Engineer: The target is an RNA polymerase sigma-70 region 4 domain-containing protein from Anaerobacillus.

Target sequence: MIKTSISSEDSILFLEMTGWLESPNYKQKLYRRLPYVKILKDFKSDERKKFISIYNDMKYLLLDKEIDILDRLYGVNNEKCSSLREIGEWLGVGPGRVRQIRNKAETKMCREIKRRIVKAEELE

Starting nanobody, numbered sequentially like the target: EVQLLESGGGLVQPGGSLRLSCAASGRPLFRYRIGWFRQAPGKGREFVATIGPAGFGTYYGDSVKGRFTISRDNSKNTAYLQMNSLRAEDTAVYYCAAKHLLNTNYDPRGGYDYWGQGTQVTVSS

Folding the sequences together gives this model.
């Protein structure tokens, strides 16, 4: 079977898991992050597999530093998801700076995904 | 436009259970946050539960938390409300509502644009 471009349904899963459907603000309320954290840590879940697939397709939008941080946060090529604090210690910066870089990187990906969703609906 | 049709209402004894369904047509449900609301006679519409387009972002009204569970099956274009431990005060018309995922009203409890006709739930001994 020939795979088409990024699935609209999987793209919407990504937006929801990053909390982008309920608030654009990166200093986000508890509920924005809970499903995100739980699903990413369940390395066998289908939802994680779809999330990581979308992330890999969106990596081209990101700087190398952003990819390094998100790979560790999402547990890509690793057996665990690192915390903001652990990444900050490893990079020699505070966890707040790591959070800012994550937020900027997620903005880039989510903005492109929203653009594609709007475009797809125009073609229907 | 998305159209919503509720079903599964009926008469049930206190302590009983019901499962409501909300079938969508016209548009894929996965593009919408889905909410359940209810309206008892002589009262305003009350928020019951909400679920995000991919099945996360769930919130419940205080009066139903722990007893009701919202879910969705996007492959069947349908959302559900499982109602357990029903009480007389749960008697109401229950409405399914939808809000497009790109709607700028970020309050998960409000801003719903599309509504079903409602289904009656009556909890009575």
């Amino acid at each position: 079977m020939i795979k088409t471009s990024i699935s609209s349904e999987d793209s919407i899963l990504f937006l929801e898991m990053t909390g982008w459907l309920e608030s654009p603000n990166y200093k986000q309320k508890l509920y924005r992050r809970l499903p995100y954290v739980k699903i990413l840590k369940d390395f066998k879940s289908d939802e994680r597999k779809k999330f990581i697939s979308i992330y890999n397709d969106m990596k081209y939008l990101l700087l190398d530093k952003e990819i390094d941080i998100l790979d560790r946060l999402y547990g890509v090529n690793n057996e665990k998801c690192s915390s903001l604090r652990e990444i900050g210690e490893w990079l020699g910066v505070g966890p707040g700076r790591v959070r800012q870089i994550r937020n900027k990187a997620e903005t880039k990906m989510c903005r492109e995904i929203k653009r594609r969703i709007v475009k797809a609906e125009e073609l229907e | 436009e998305v159209q919503l049709l509720e079903s599964g209402g009926g008469l049930v004894q206190p302590g009983g259970s019901l499962r409501l369904s909300c079938a969508a047509s016209g548009r894929p449900l996965f593009r919408y946050r889905i909410g359940w609301f209810r309206q008892a006679p002589g009262k305003g519409r009350e928020f019951v539960a909400t679920i995000g387009p991919a099945g996360f972002g769930t919130y419940y009204g205080d009066s139903v938390k722990g007893r009701f569970t919202i879910s969705r099956d996007n492959s069947k274009n349908t959302a559900y409300l499982q109602m357990n431990s029903l009480r007389a005060e749960d008697t109401a018309v229950y409405y399914c509502a939808a809000k497009h995922l790109l709607n700028t009203n970020y309050d998960p409890r409000g801003g719903y644009d599309y509504w079903g006709q409602g289904t009656q739930v009556t909890v009575s001994s």

Analyst: All structures and binding effects here are computed, not measured.

Engineer: The first trial combines F30→L in CDR1 with F56→W in CDR2. F30 lies against target S8, E9 and I12. F56 touches target L13, E16, M17 and I39, with a backbone hydrogen bond to E16. Is this variant worth synthesizing for tighter predicted binding?

Analyst: No, it is predicted to bind worse. L30 loses target S8, while W56 reaches Y36 but leaves L13 and M17. Tryptophan may fit that greasy patch poorly, though either mutation could be responsible.

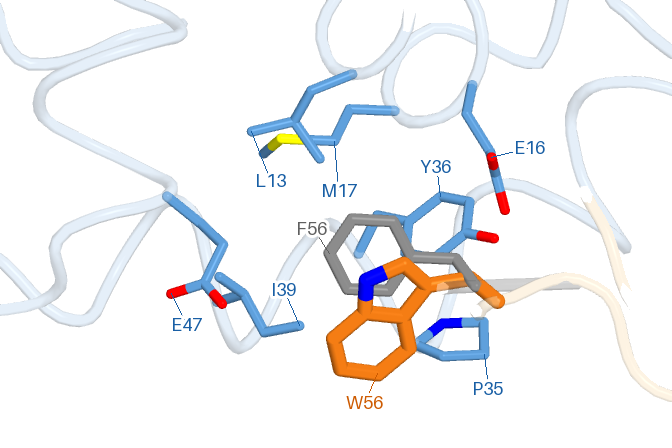
F56→W near target L13, M17, Y36 and I39, with the old side chain gray, the new one orange and target residues blue. These views use one predicted model apiece and draw its polar contacts as dashes; a bond that most other predictions lack is treated as absent in the text.

Engineer: Does predicted binding get worse or better with F56→D, at that same patch?

Analyst: Far worse, the predictions say, with no reliable binding pose. Aspartate probably puts a negative charge among hydrophobic side chains and beside the target's acidic E16.

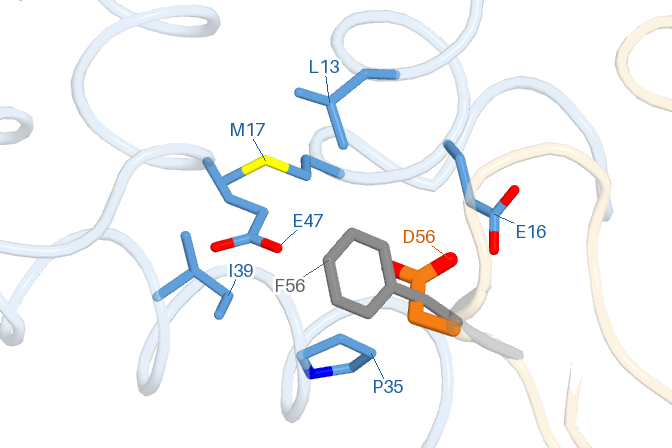
F56→D laid onto the earlier pose, near target L13, E16, M17 and I39.

Engineer: R31 in CDR1 forms salt bridges with target E121 and E124. True or false: R31→Y weakens predicted binding.

Analyst: False, predicted binding strengthens, so Y31 enters the working design. It touches both glutamates, hydrogen-bonds to E124 and reaches target I12 and I117. Covering those isoleucines seems to outweigh the salt bridges.

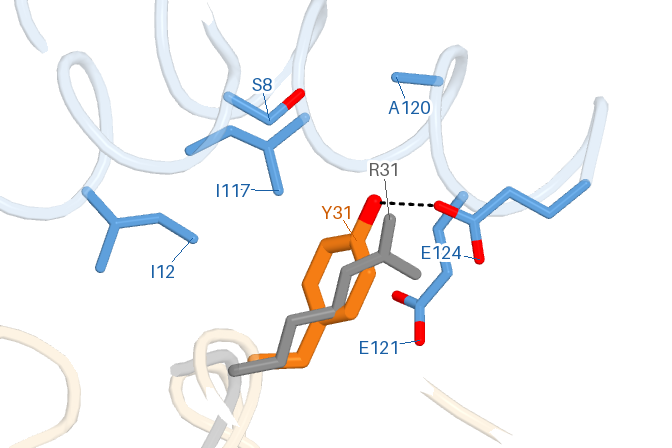
R31→Y among target I12, I117, E121 and E124.

Engineer: A54 in CDR2 touches target L13 and E16, with a backbone hydrogen bond to E16. Is weaker binding expected from A54→S?

Analyst: No, comparable binding is expected, and A54 stays. Serine adds a hydrogen bond to E16 but packs less against it, perhaps an even trade.

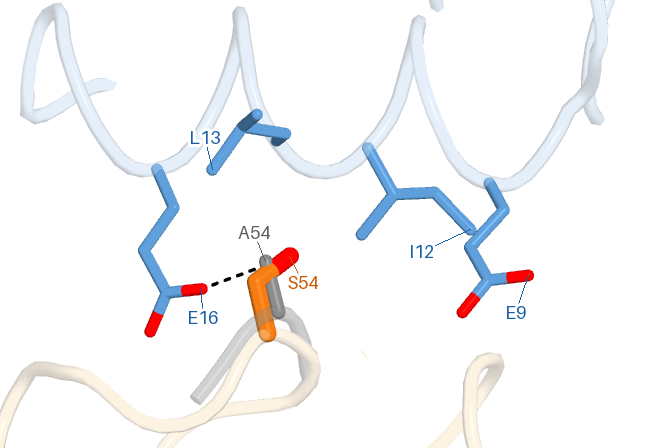
A54→S beside target L13 and E16.

Engineer: Y106 in CDR3 rests against target E22, S23 and P24. Is Y106→F worth making?

Analyst: Probably not; predicted binding looks unchanged, so tyrosine remains. Phenylalanine exchanges target P24 for L21, and the hydroxyl appears dispensable.

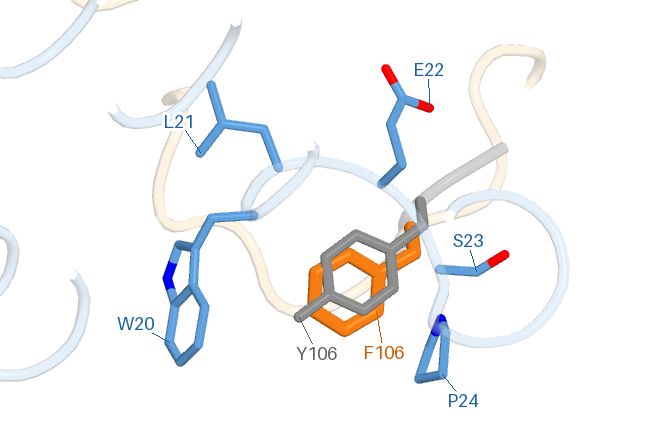
Y106→F along target L21, E22, S23 and P24.

Engineer: F30→E and Y106→A together replace the rings at target I12 and E22, respectively. Is the prediction worse or better?

Analyst: Much worse, and the model finds no convincing pose. Glutamate may repel target E9, and alanine gives up a broad contact surface, but their effects cannot be separated.

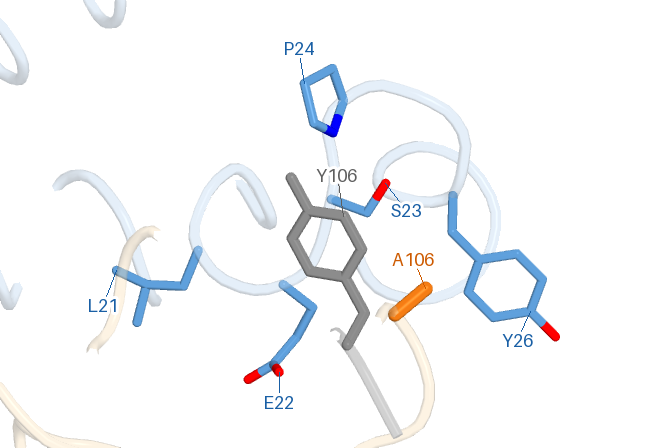
Y106→A near target E22, S23 and P24.

Engineer: G55 in CDR2 only grazes target E16. True or false: G55→D weakens predicted binding.

Analyst: True, it is predicted to be weaker. D55 makes no lasting target contact, while binder R27 loses its salt bridge to target E124, and binder Y31 leaves target I12. The loop may need glycine's flexibility, or the acidic surface may disfavor the charge.

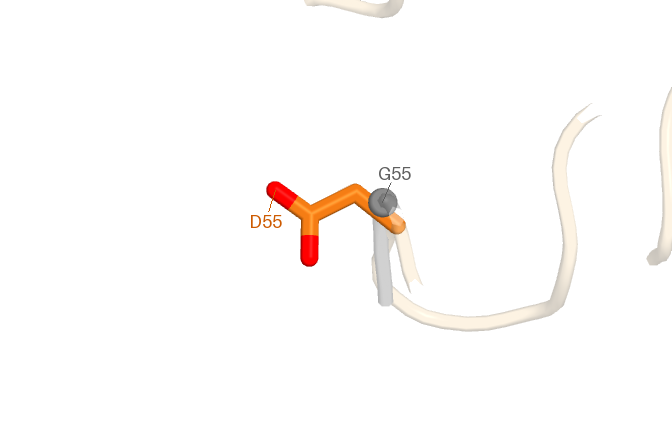
G55→D with the old binder laid onto the new pose and no target residue close enough to draw.

Engineer: P53 in CDR2 touches target I12 and L21, and H100 in CDR3 hydrogen-bonds to target E121. Is weaker binding expected from P53→H with H100→R?

Analyst: Yes, weaker binding is predicted. H53 keeps proline's contacts and gains a backbone hydrogen bond to target E16, but binder F56 loses its own. R100 finds no stable partner despite its charge. Either change could explain the decline.

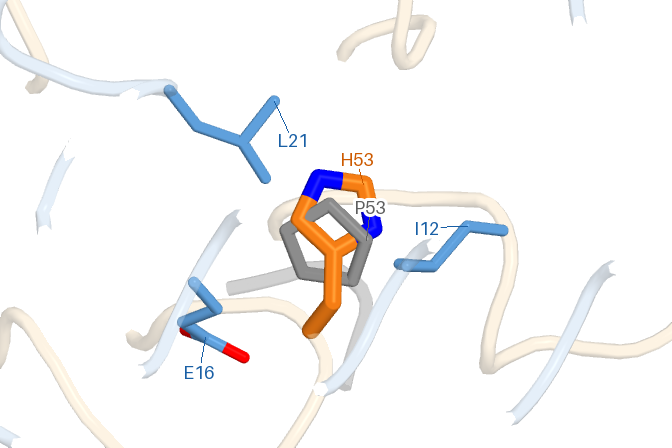
P53→H beside target I12, E16 and L21.

Engineer: F56 now touches target L13, E16, I39 and E47, while neighboring G57 just brushes target E16 and E22. Is F56→L with G57→T worth synthesizing?

Analyst: Yes, tighter binding is predicted, and both join the working design. L56 covers target L13, M17 and I39 and keeps the backbone bond to E16. T57 hydrogen-bonds to E16 through backbone and side chain, and touches target L30. Hydrophobic fit and a better-held glutamate could both contribute; neither mutation is isolated.

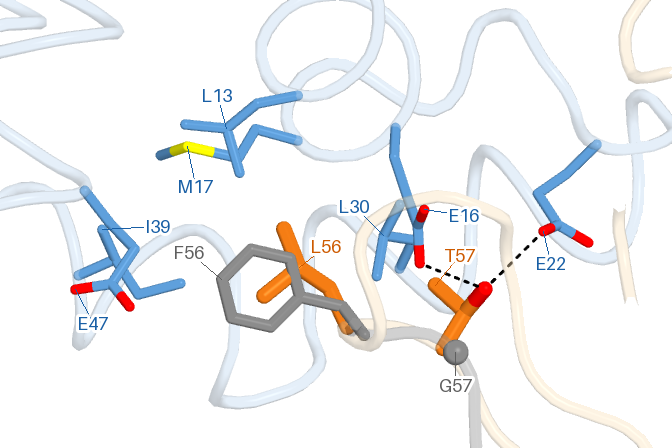
F56→L and G57→T around target L13, E16, M17, L30 and I39.

Engineer: G52 in CDR2 makes only faint contact with target E16. Is G52→N predicted to be worse or better?

Analyst: Most likely neither, so glycine stays. N52 meets target E16 and hydrogen-bonds to E22, but binder T57 loses its side-chain bond to E16. The gains and the loss may cancel.

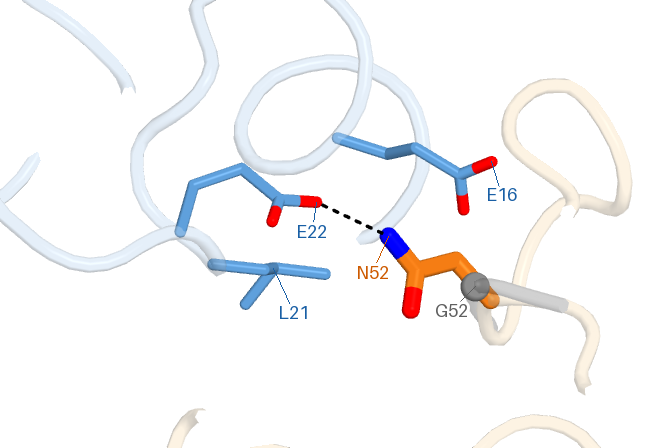
G52→N near target E16, L21 and E22.

Engineer: N103 in CDR3 has no persistent target contact. True or false: N103→S weakens predicted binding.

Analyst: False; predicted binding barely shifts, and N103 stays. Serine does not engage the target either, which probably explains it.

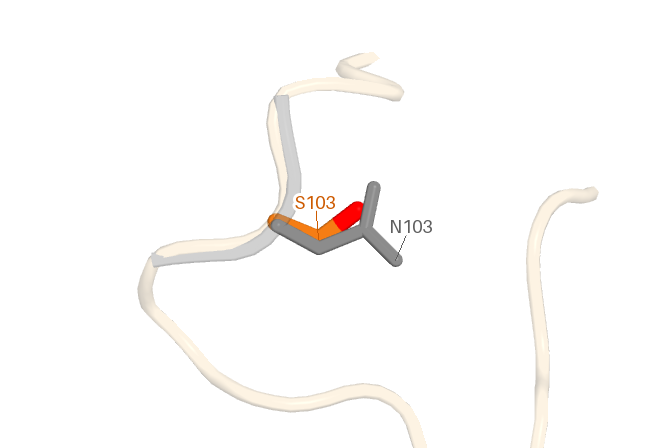
N103→S, with no target residue close enough to draw.

Engineer: P53 sits against target I12 and L21, and A54 against L13 and E16. Is weaker binding expected from P53→K with A54→R?

Analyst: Yes, far weaker binding is predicted, with no dependable pose. Long, charged side chains probably crowd this close hydrophobic contact despite the nearby glutamates, though the blame cannot be divided.

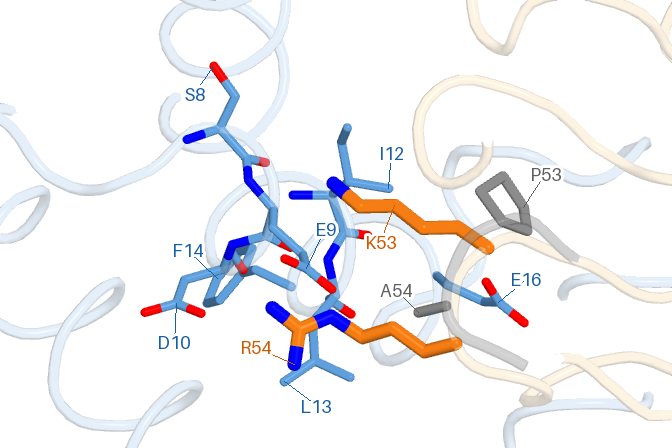
P53→K and A54→R laid onto the earlier pose, near target I12, L13 and E16.

Engineer: L56 covers target L13, E16, M17 and I39. Is L56→G worth making?

Analyst: No, it is predicted to bind worse. Only the backbone bond to target E16 survives, which suggests that leucine's hydrophobic contacts matter in their own right.

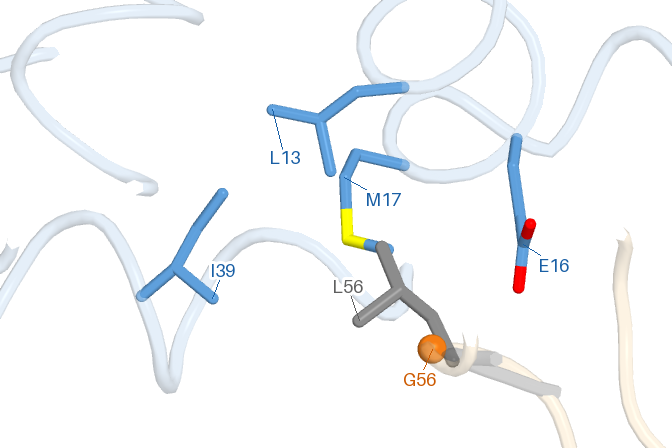
L56→G beside target L13, E16, M17 and I39.

Engineer: P108 in CDR3 makes no consistent target contact. Is P108→G worse or better?

Analyst: Neither, by the predictions, so proline remains. Glycine makes none either. Binder T104 gains target L21 and binder D107 gains target Y26, while binder Y106 leaves target E22 and S23. The loop seems to rearrange without net benefit.

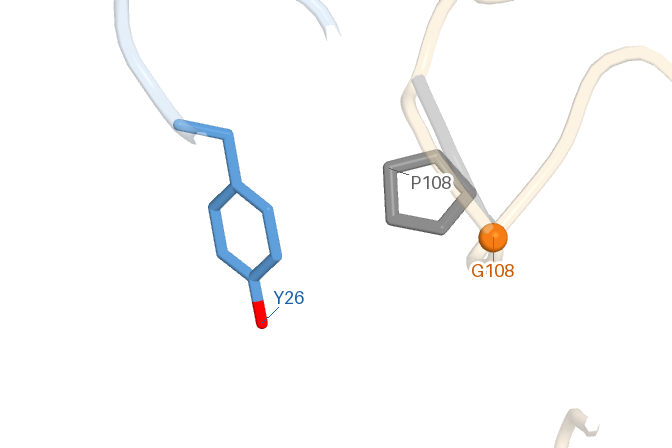
P108→G near target Y26.

Engineer: F30 still lies against target S8, E9 and I12. True or false: F30→H weakens predicted binding.

Analyst: False, it is predicted to bind more strongly, and H30 enters the working design. It keeps target E9 and I12 but loses S8. A compact, polar ring may suit this partly acidic spot, though the contacts alone do not explain the gain.

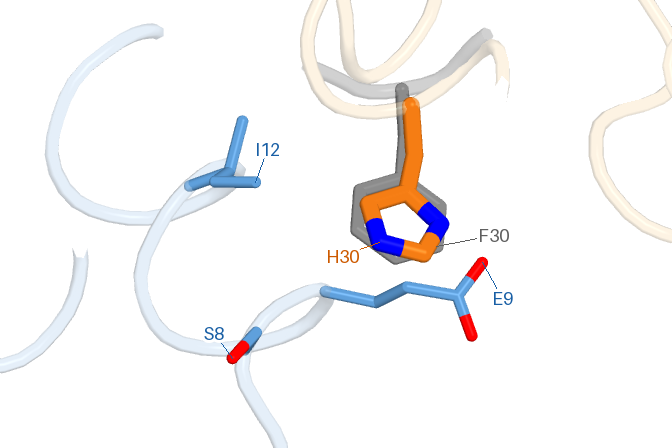
F30→H beside target S8, E9 and I12.

Engineer: Y31 spans target I12, I117, E121 and E124, and Y106 now touches target E22, P24 and Q28. Is weaker binding expected from Y31→H with Y106→N?

Analyst: Yes, much weaker binding is expected. H31 retains only target E121, now through a hydrogen bond, and N106 touches just E22 and S23. Losing both large rings probably strips too much surface, but each one's share is unknown.

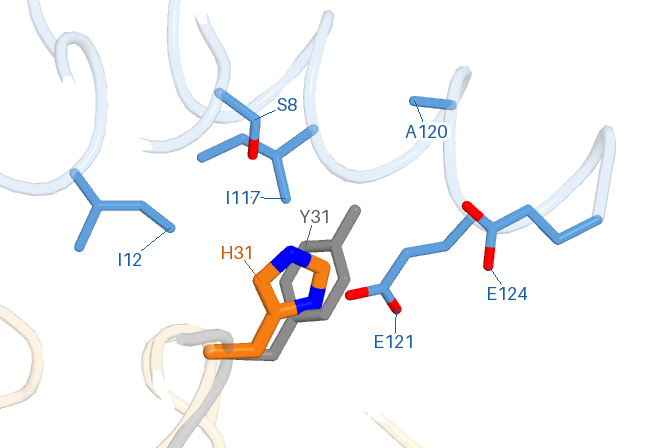
Y31→H near target I12, I117, E121 and E124.

Engineer: Is Y31→K alone worth synthesizing, replacing the ring between those isoleucines and glutamates?

Analyst: No, predicted binding is worse. Lysine forms salt bridges with target E121 and E124 but misses I12 and I117, much like the original arginine. Charge pairing again seems a poor substitute for tyrosine's coverage.

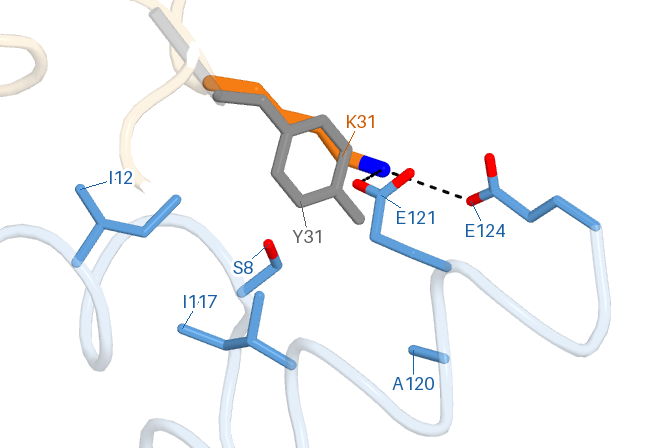
Y31→K among target I12, I117, E121 and E124.

Engineer: H30 touches target E9 and I12. Does predicted binding get worse or better with H30→Y?

Analyst: Worse, by the predictions, so histidine stays. Tyrosine touches the same residues, so the contacts offer no explanation. A smaller ring may simply fit better, consistent with the phenylalanine result.

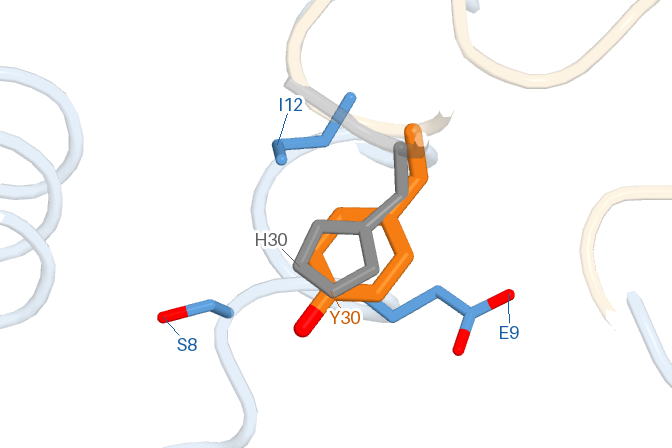
H30→Y beside target S8, E9 and I12.

Engineer: Which design comes out best overall?

Analyst: The one carrying F30→H, R31→Y, F56→L and G57→T. It is predicted to bind far better than the start, with a confidently modelled interface.

Final sequence: EVQLLESGGGLVQPGGSLRLSCAASGRPLHYYRIGWFRQAPGKGREFVATIGPAGLTTYYGDSVKGRFTISRDNSKNTAYLQMNSLRAEDTAVYYCAAKHLLNTNYDPRGGYDYWGQGTQVTVSS

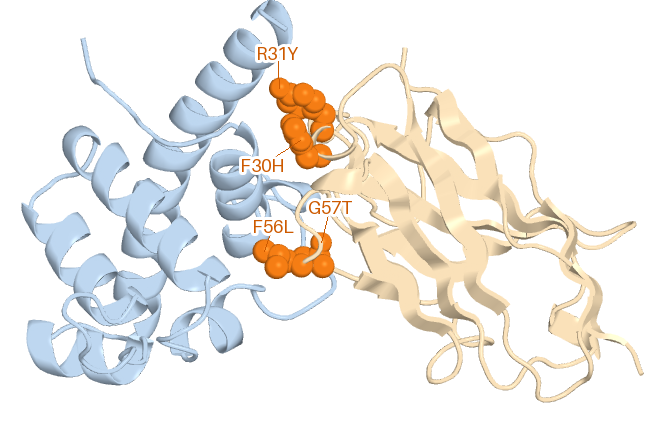
The final complex, with the target pale blue, the binder pale orange and side chains that differ from the start as orange spheres.

Engineer: What does this target want from a binder?

Analyst: The predictions favor covering its hydrophobic residues while hydrogen-bonding to the glutamates beside them. In CDR1, that means histidine at 30, against target E9 and I12, and tyrosine at 31, reaching from I12 and I117 to E124. In CDR2, they favor compact residues at 53 and 54, glycine at 55, and leucine at 56 over target L13, M17 and I39, paired with threonine at 57 to hold E16.

In CDR3, tyrosine or phenylalanine serves at 106. Binder R33 and Y59 engage target E22, H100 bonds to target E121, and binder L101 covers target I12 and L21, though their individual contributions are untested. Positions 52, 103 and 108 tolerate the substitutions tried without gaining from them.

The predictions argue against aspartate at 55 or 56, stripping the side chain from 56, long charged residues at 53 and 54 together, and trading Y31 for a positive charge merely because target glutamates are nearby.